# Side-chain swaps in a minibinder against a turtle V-set domain

The target was an immunoglobulin V-set domain-containing protein from Testudines.

Target sequence: LWRYLRVVTIVLTPPSPVVGGGISLAPQPPPENFLSCSWYRSATVTDPNSLILSYFQYPNPVQTPGPAHTGRETLGPGCALNMAGLMLSDTGNYTVLIPTATNPVRSITVALRVSGKCQPQDPR

Starting binder: SLEKMREQLKGLKNFLAMVKRKIAENEAEGSGEALKNARNYEIVKGLLQMVIAMKKAEIAEAEANQ

Co-folded model of the target and the binder:
């Protein structure tokens, strides 16, 4: 099995989130041997005001909210960012920074688009 | 608990020492990729320094209340 071609992307679950719902933004494949995860409400990691969460794994986990944290965000397994109570204003770019001991440190950006709440075609 | 907080602080300080070493290693390597790594580790260093300061303050407050 050729493992050299593993590509890290961010998978959205659900893929088409709506106002009032929740979402998971998950690196795939899940990172191995990472030291920390930091999520930014930005296409870049250079603005500290865009930091949502920092997570440091060893030996006892420490999670620290950043200036962009709204109280609706949590970190799940594999550095997944979970957001609840989605609003239209959550639409935009999100970037995760995942330092490891050995690999190049890379940032991965995904666009999130939150749609208005799905309503039945008739009011029933 | 104070014991948990002190263990967390020790872990954070160990991470910071590793991050500083990684910065020096990548800067000495000097390739384009190594310098990108160093810049990203600098971001992590700043975050760690802030979190360490916060944890020290939490511990100091807890110790004062004993």
């Amino acid at each position: 099995l050729w493992r050299y071609l593993r590509v890290v992307t961010i998978v959205l679950t659900p893929p088409s989130p709506v106002v009032g719902g929740g979402i998971s933004l998950a690196p795939q494949p899940p990172p191995e041997n990472f030291l920390s995860c930091s999520w930014y409400r930005s296409a870049t990691v250079t603005d500290p005001n865009s930091l949502i969460l920092s997570y440091f794994q060893y030996p006892n986990p420490v999670q620290t909210p950043g200036p962009a944290h709204t109280g609706r965000e949590t970190l799940g397994p594999g550095c997944a960012l979970n957001m609840a109570g989605l609003m239209l204003s959550d639409t935009g770019n999100y970037t995760v920074l995942i330092p490891t001991a050995t690999n190049p440190v890379r940032s991965i950006t995904v666009a999130l688009r939150v749609s208005g709440k799905c309503q039945p075609q008739d009011p029933r | 608990s104070l014991e948990k907080m002190r263990e967390q602080l020790k872990g954070l300080k160990n991470f910071l020492a590793m991050v500083k070493r990684k910065i020096a290693e990548n800067e000495a390597e000097g390739s384009g990729e190594a310098l990108k790594n160093a810049r990203n580790y600098e971001i992590v260093k700043g975050l760690l320094q802030m979190v360490i300061a916060m944890k020290k303050a939490e511990i100091a407050e807890a110790e004062a209340n004993q």

All structures and binding outcomes here came from a model, and none was measured.

## 1. L48->A

L48->A made the binder engage the target about as well as before, by prediction. Alanine on binder helix 2 still touched target F56, and binder V51 joined it there, perhaps offsetting the smaller side chain. Binder Y41 lost its hydrogen bond to the target T100 backbone. The start remained the incumbent.

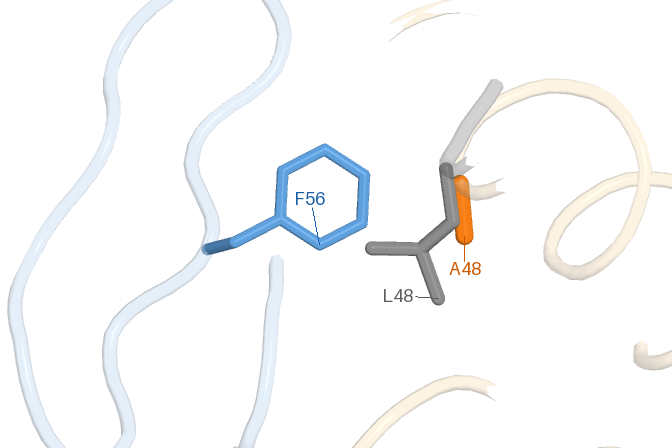
L48->A beside target F56, with the old side chain gray, the new one orange and target residues blue. Throughout, dashed lines are the polar contacts of just the one model drawn; some don't hold up in repeat predictions, and the text doesn't count them.

## 2. Y41->W

Carrying Y41->W, the binder improved in predicted binding. On helix 2, tyrosine had rested on target V105 and hydrogen-bonded to the T100 backbone. Tryptophan kept V105, reached P99 and bonded to N103 instead. Its larger ring plausibly covered more of this nonpolar loop surface while still offering a hydrogen-bond donor. The swap was kept.

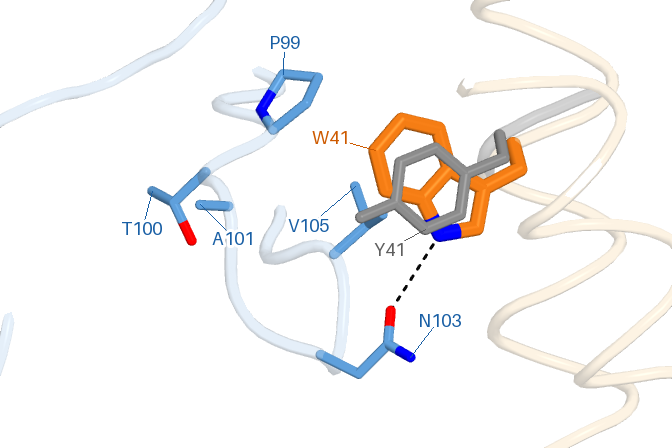
Y41->W among target P99, T100, N103 and V105.

## 3. G11->W, N26->Y, W41->Q

The computed call on G11->W, N26->Y and W41->Q was far worse, with no reliable placement of the binder. In the incumbent, binder G11 grazed target P59, binder N26 had no steady partner, and binder W41 lay against target P99 and V105. Losing that ring or crowding position 11 could have been responsible, but the swaps were not separated.

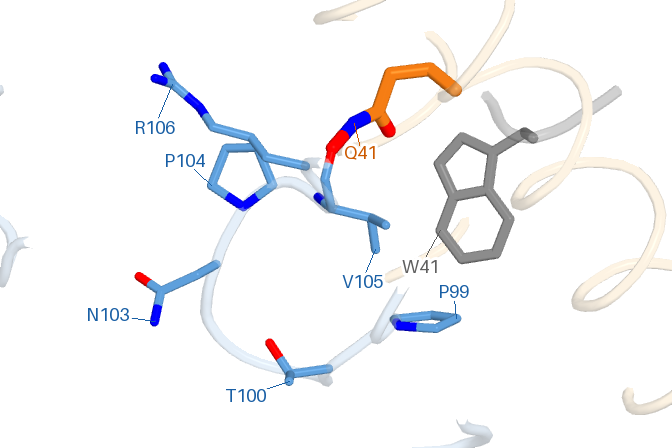
W41->Q near target P99, N103 and V105.

## 4. G11->A, K22->R, N26->F

Per the model, G11->A, K22->R and N26->F probably impaired recognition severely. No trustworthy bound arrangement emerged, although these helix 1 positions had offered little contact: G11 skimmed target P59, and K22 skimmed target A101 and N103. Like the previous mutant, this one replaced binder G11 and N26, making both suspects.

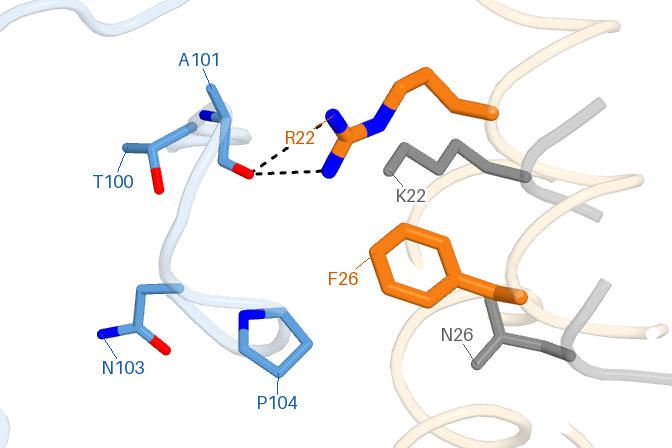
K22->R and N26->F near target T100, A101, N103 and P104.

## 5. I43->V

The verdict on I43->V was essentially unchanged predicted binding. Isoleucine on helix 2 had touched target V45, and valine touched both V45 and L97. Either branched hydrophobic side chain apparently suited this patch. The incumbent kept I43.

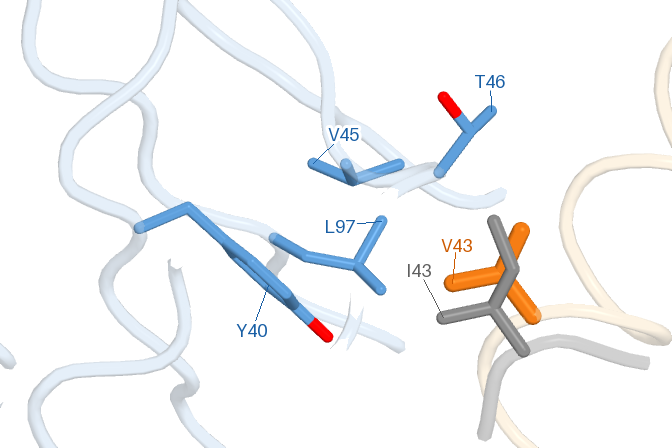
I43->V beside target V45 and L97.

## 6. V51->L

Versus the incumbent, V51->L was predicted to bind worse. Valine on helix 2 had sat against target F56, while the leucine mutant could not be placed with confidence. The longer side chain may have crowded that ring, though there were no dependable new contacts to confirm it.

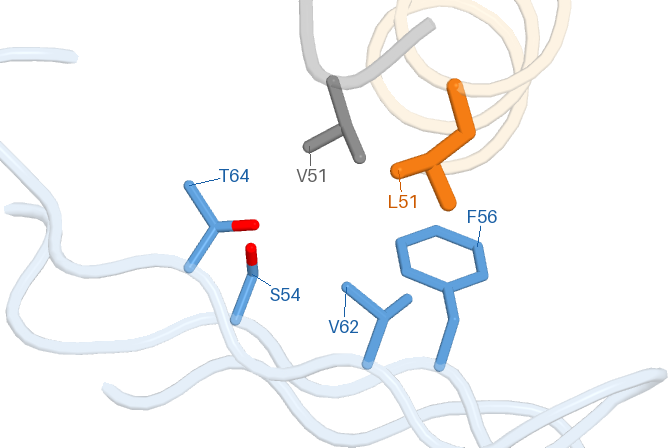
V51->L near target S54, F56, V62 and T64.

## 7. Q8->Y

Q8->Y made the design a better binder in the model. Glutamine on helix 1 had touched target N60 and V62 and hydrogen-bonded to the P61 backbone. Tyrosine kept that packing, added P59 and bonded to the N60 backbone instead. Aromatic rings often sit well against proline, which may have helped. Binder L12 also shifted from target F56 to P59. This mutant became the incumbent.

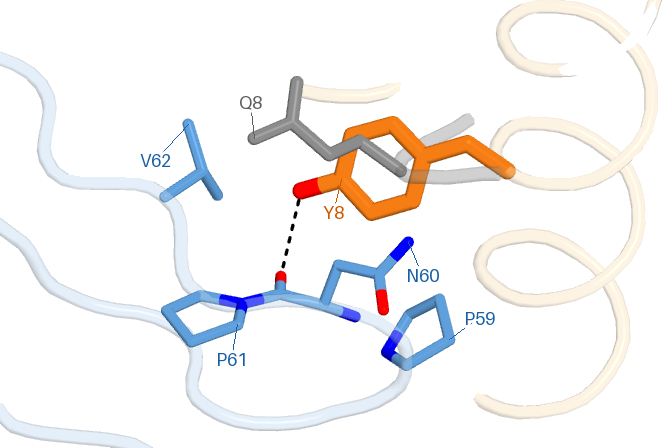
Q8->Y beside target P59, N60, P61 and V62.

## 8. E33->N

With E33->N, predicted binding was impaired relative to the incumbent. Neither side chain at this helix 2 position held a steady target contact, so the contacts did not explain the result. Losing the negative charge was one possible cause.

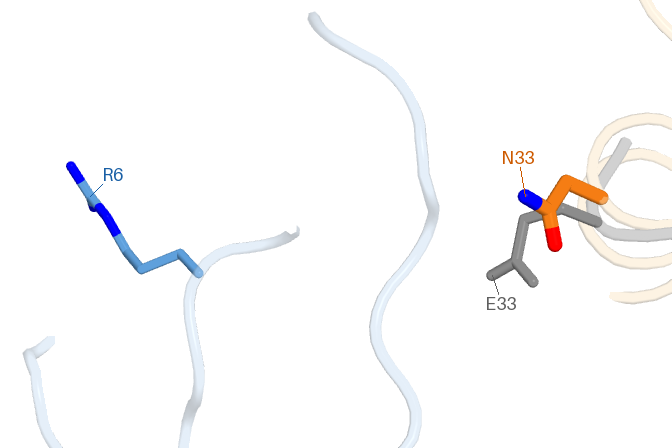
E33->N shown with target R6.

## 9. Y8->L

For Y8->L, the model's call was far worse. Leucine still met target P59 and V62 but lost both the packing and the backbone hydrogen bond at N60. This suggested that a purely aliphatic side chain was a poor match for a loop with exposed polar groups. Binder Y8 stayed.

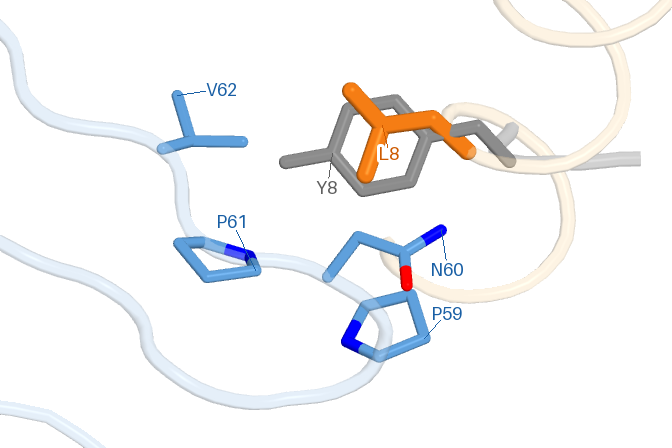
Y8->L beside target P59, N60, P61 and V62.

## 10. N40->L, I43->T, V51->A

According to the model, N40->L, I43->T and V51->A probably enhanced recognition, and all three helix 2 swaps were carried forward. Binder L40 gave up asparagine's hydrogen bond to the target V105 backbone, kept the packing on L97 and V105, and reached S107. Binder T43 retained target V45 and L97 and added a hydrogen bond to the V45 backbone, fitting threonine's mix of methyl and hydroxyl groups. Binder A51 only brushed target F56, where valine had packed.

The gain came even though binder Y8 lost its bond to target N60, and binder L47 and M54 left target F56 and T64, respectively. No single swap could be credited.

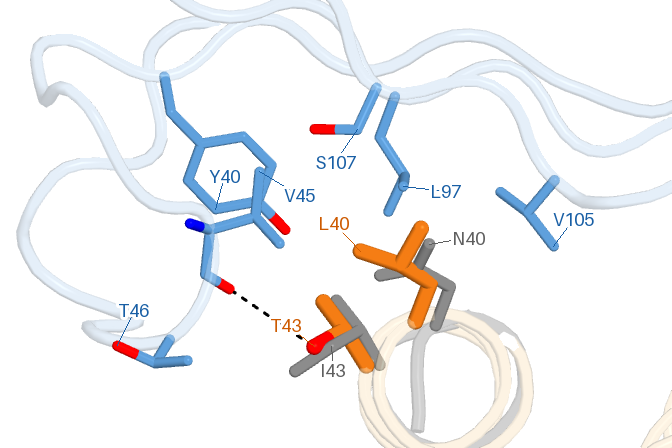
N40->L and I43->T among target V45, L97, V105 and S107.

## 11. N14->E, K22->M

The verdict on N14->E with K22->M was improved predicted binding. On helix 1, N14 had hardly reached target Y58, whereas glutamate, longer and a good acceptor, hydrogen-bonded to it. Binder M22 traded lysine's bond to the target A101 backbone for packing on T102 and N103, and bonded to N103 through its own backbone. Either swap could have helped, and both entered the incumbent.

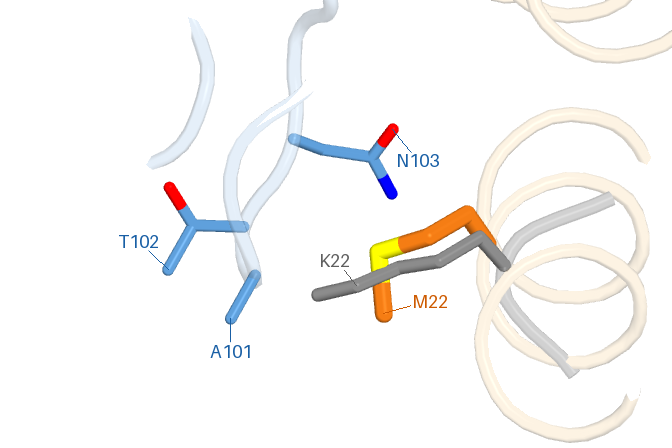
K22->M beside target A101, T102 and N103.

## 12. Y8->L, L12->I, N37->Q

Against the incumbent, the mutant with Y8->L, L12->I and N37->Q bound worse in the model. Binder L8 kept target N60 but lost P59 and V62. Binder I12 touched target P59 as leucine had. On helix 2, Q37 preserved asparagine's contact with target P104 and its bond to the V105 backbone, trading W2 for packing on V105. Y8->L was the likeliest cause, having already hurt alone.

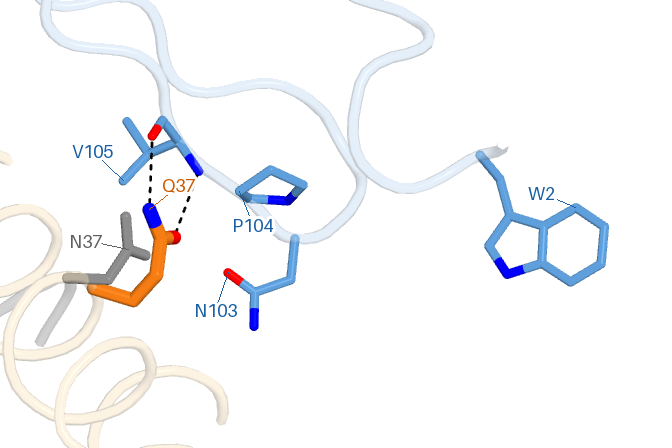
N37->Q among target W2, P104 and V105.

## 13. Y8->W, F15->I, N37->I

Y8->W, F15->I and N37->I made predicted binding far worse, and the model found no convincing way to seat the binder. F15 on helix 1 had spanned target L35, S36, F56 and Y58, a surface isoleucine would probably struggle to cover. Isoleucine at binder position 37 also had no side-chain donor for the target V105 backbone, while tryptophan added bulk at position 8. Their separate effects were unresolved.

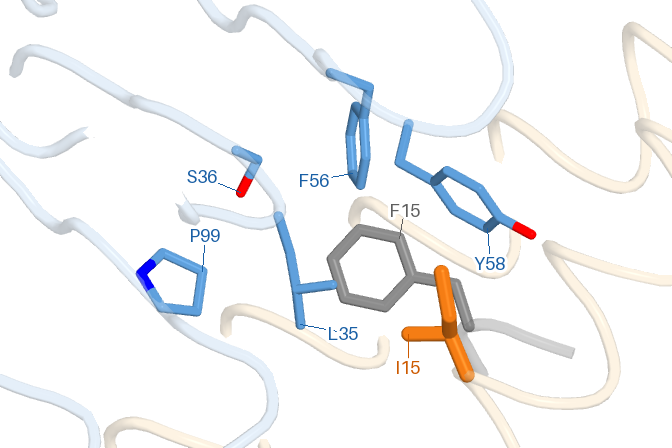
F15->I among target L35, S36, F56 and Y58.

## 14. W41->Y

Carrying W41->Y, the binder fell behind the incumbent in predicted binding. Tyrosine held target V105 but lost P99 and the bond to N103. Nearby, binder N37 lost target P104 and its bond to the V105 backbone. This mirrored mutant 2 and supported the idea that the larger ring fitted this loop better.

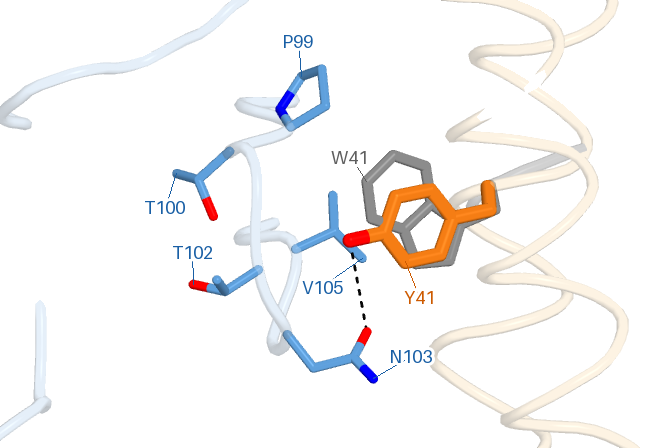
W41->Y among target P99, N103 and V105.

## 15. G11->S

G11->S drew a computed call of far worse. Glycine on helix 1 had only skirted target Y58 and P59, whereas serine pressed against P59. Added contact was no benefit here, probably because the loop needed the clearance that glycine left. That reading also fitted the alanine and tryptophan mutants, though they carried other swaps.

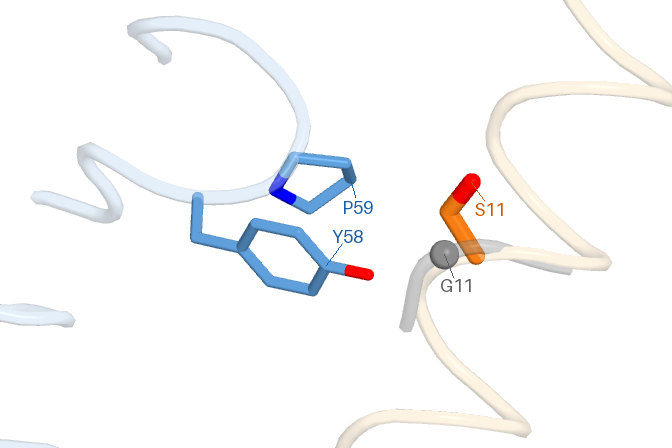
G11->S beside target Y58 and P59.

## 16. Y8->Q, M22->K, E33->D

Per the model, Y8->Q, M22->K and E33->D probably enhanced recognition, and this mutant became the incumbent. Binder Q8 kept target V62 and exchanged packing on P59 and N60 for a bond to the P61 backbone. Binder K22 left target T102 and N103 and regained the A101 backbone. Binder D33 had no steady partner, whereas E33 had by then touched target W2.

Elsewhere, binder L12 moved from target P59 to V62, binder M18 and W41 picked up target Y58 and L35, respectively, and binder E14 lost its bond to target Y58. Two swaps reversed earlier accepted ones, so their value may have depended on the surrounding residues, or D33 may have supplied the gain.

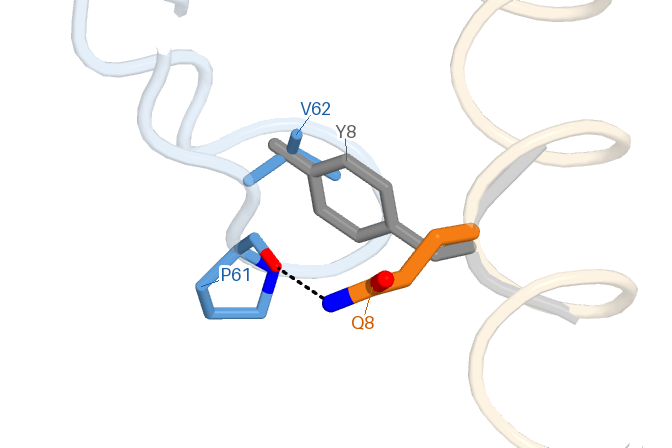
Y8->Q beside target P61 and V62, with the old binder laid onto the new pose.

## 17. M18->L, W41->Y, V44->I

The verdict on M18->L, W41->Y and V44->I was roughly unchanged predicted binding, so the incumbent stayed. L18 on helix 1 touched target Y58 as methionine had. Binder Y41 lost target L35 and P99, while its helix 2 neighbour I44 added target V105 to L97 and P99. Binder E14 also packed against and bonded to target Y58. These gains may have offset the loss of tryptophan.

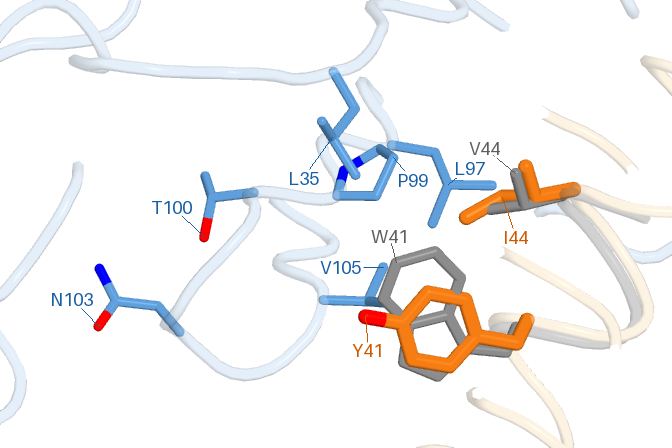
W41->Y and V44->I among target L35, L97, P99 and V105.

## The best design and what the target favors

Mutant 16 was the best overall, with a confidently modelled interface and far better predicted binding than the start. It carried N14->E, E33->D, N40->L, Y41->W, I43->T and V51->A.

Final binder: SLEKMREQLKGLKEFLAMVKRKIAENEAEGSGDALKNARLWETVKGLLQMAIAMKKAEIAEAEANQ

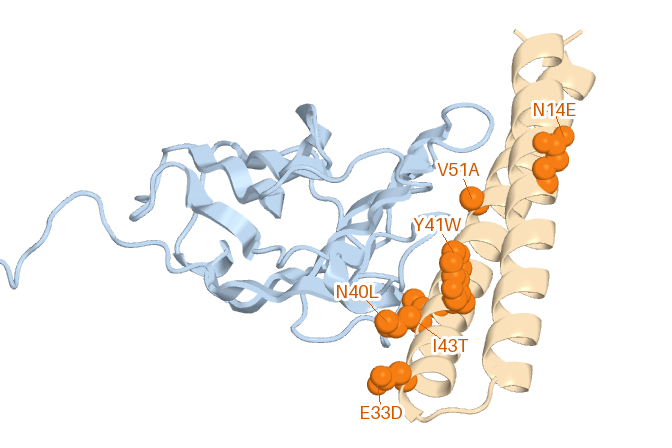
The final complex, with the target pale blue, the binder pale orange and side chains that differ from the start as orange spheres.

The predictions favored a largely hydrophobic face across both binder helices. Binder L12, F15, L47, L48 and A51 surrounded target F56, with the F15 ring also reaching target L35, S36 and Y58. Binder L40, W41, T43 and V44 covered the patch formed by target V45, L97, P99 and V105. Tryptophan at 41 had the clearest support from single swaps. Position 43 accepted isoleucine, valine or threonine, and 48 tolerated alanine.

Around that core, the favored design used polar side chains to reach the target backbone: binder Q8 to target P61, K22 to A101, and N37 to V105. Tyrosine also served at binder position 8, and methionine at 22. Binder E14, D33, L40, T43 and A51 were supported only in combinations.

The predictions favored keeping glycine at binder position 11, a small side chain at 51 and, tentatively, an acidic one at 33. They argued against leucine at 8 or 51, asparagine at 33, an uncompensated loss of W41, and even a side chain as small as serine at 11.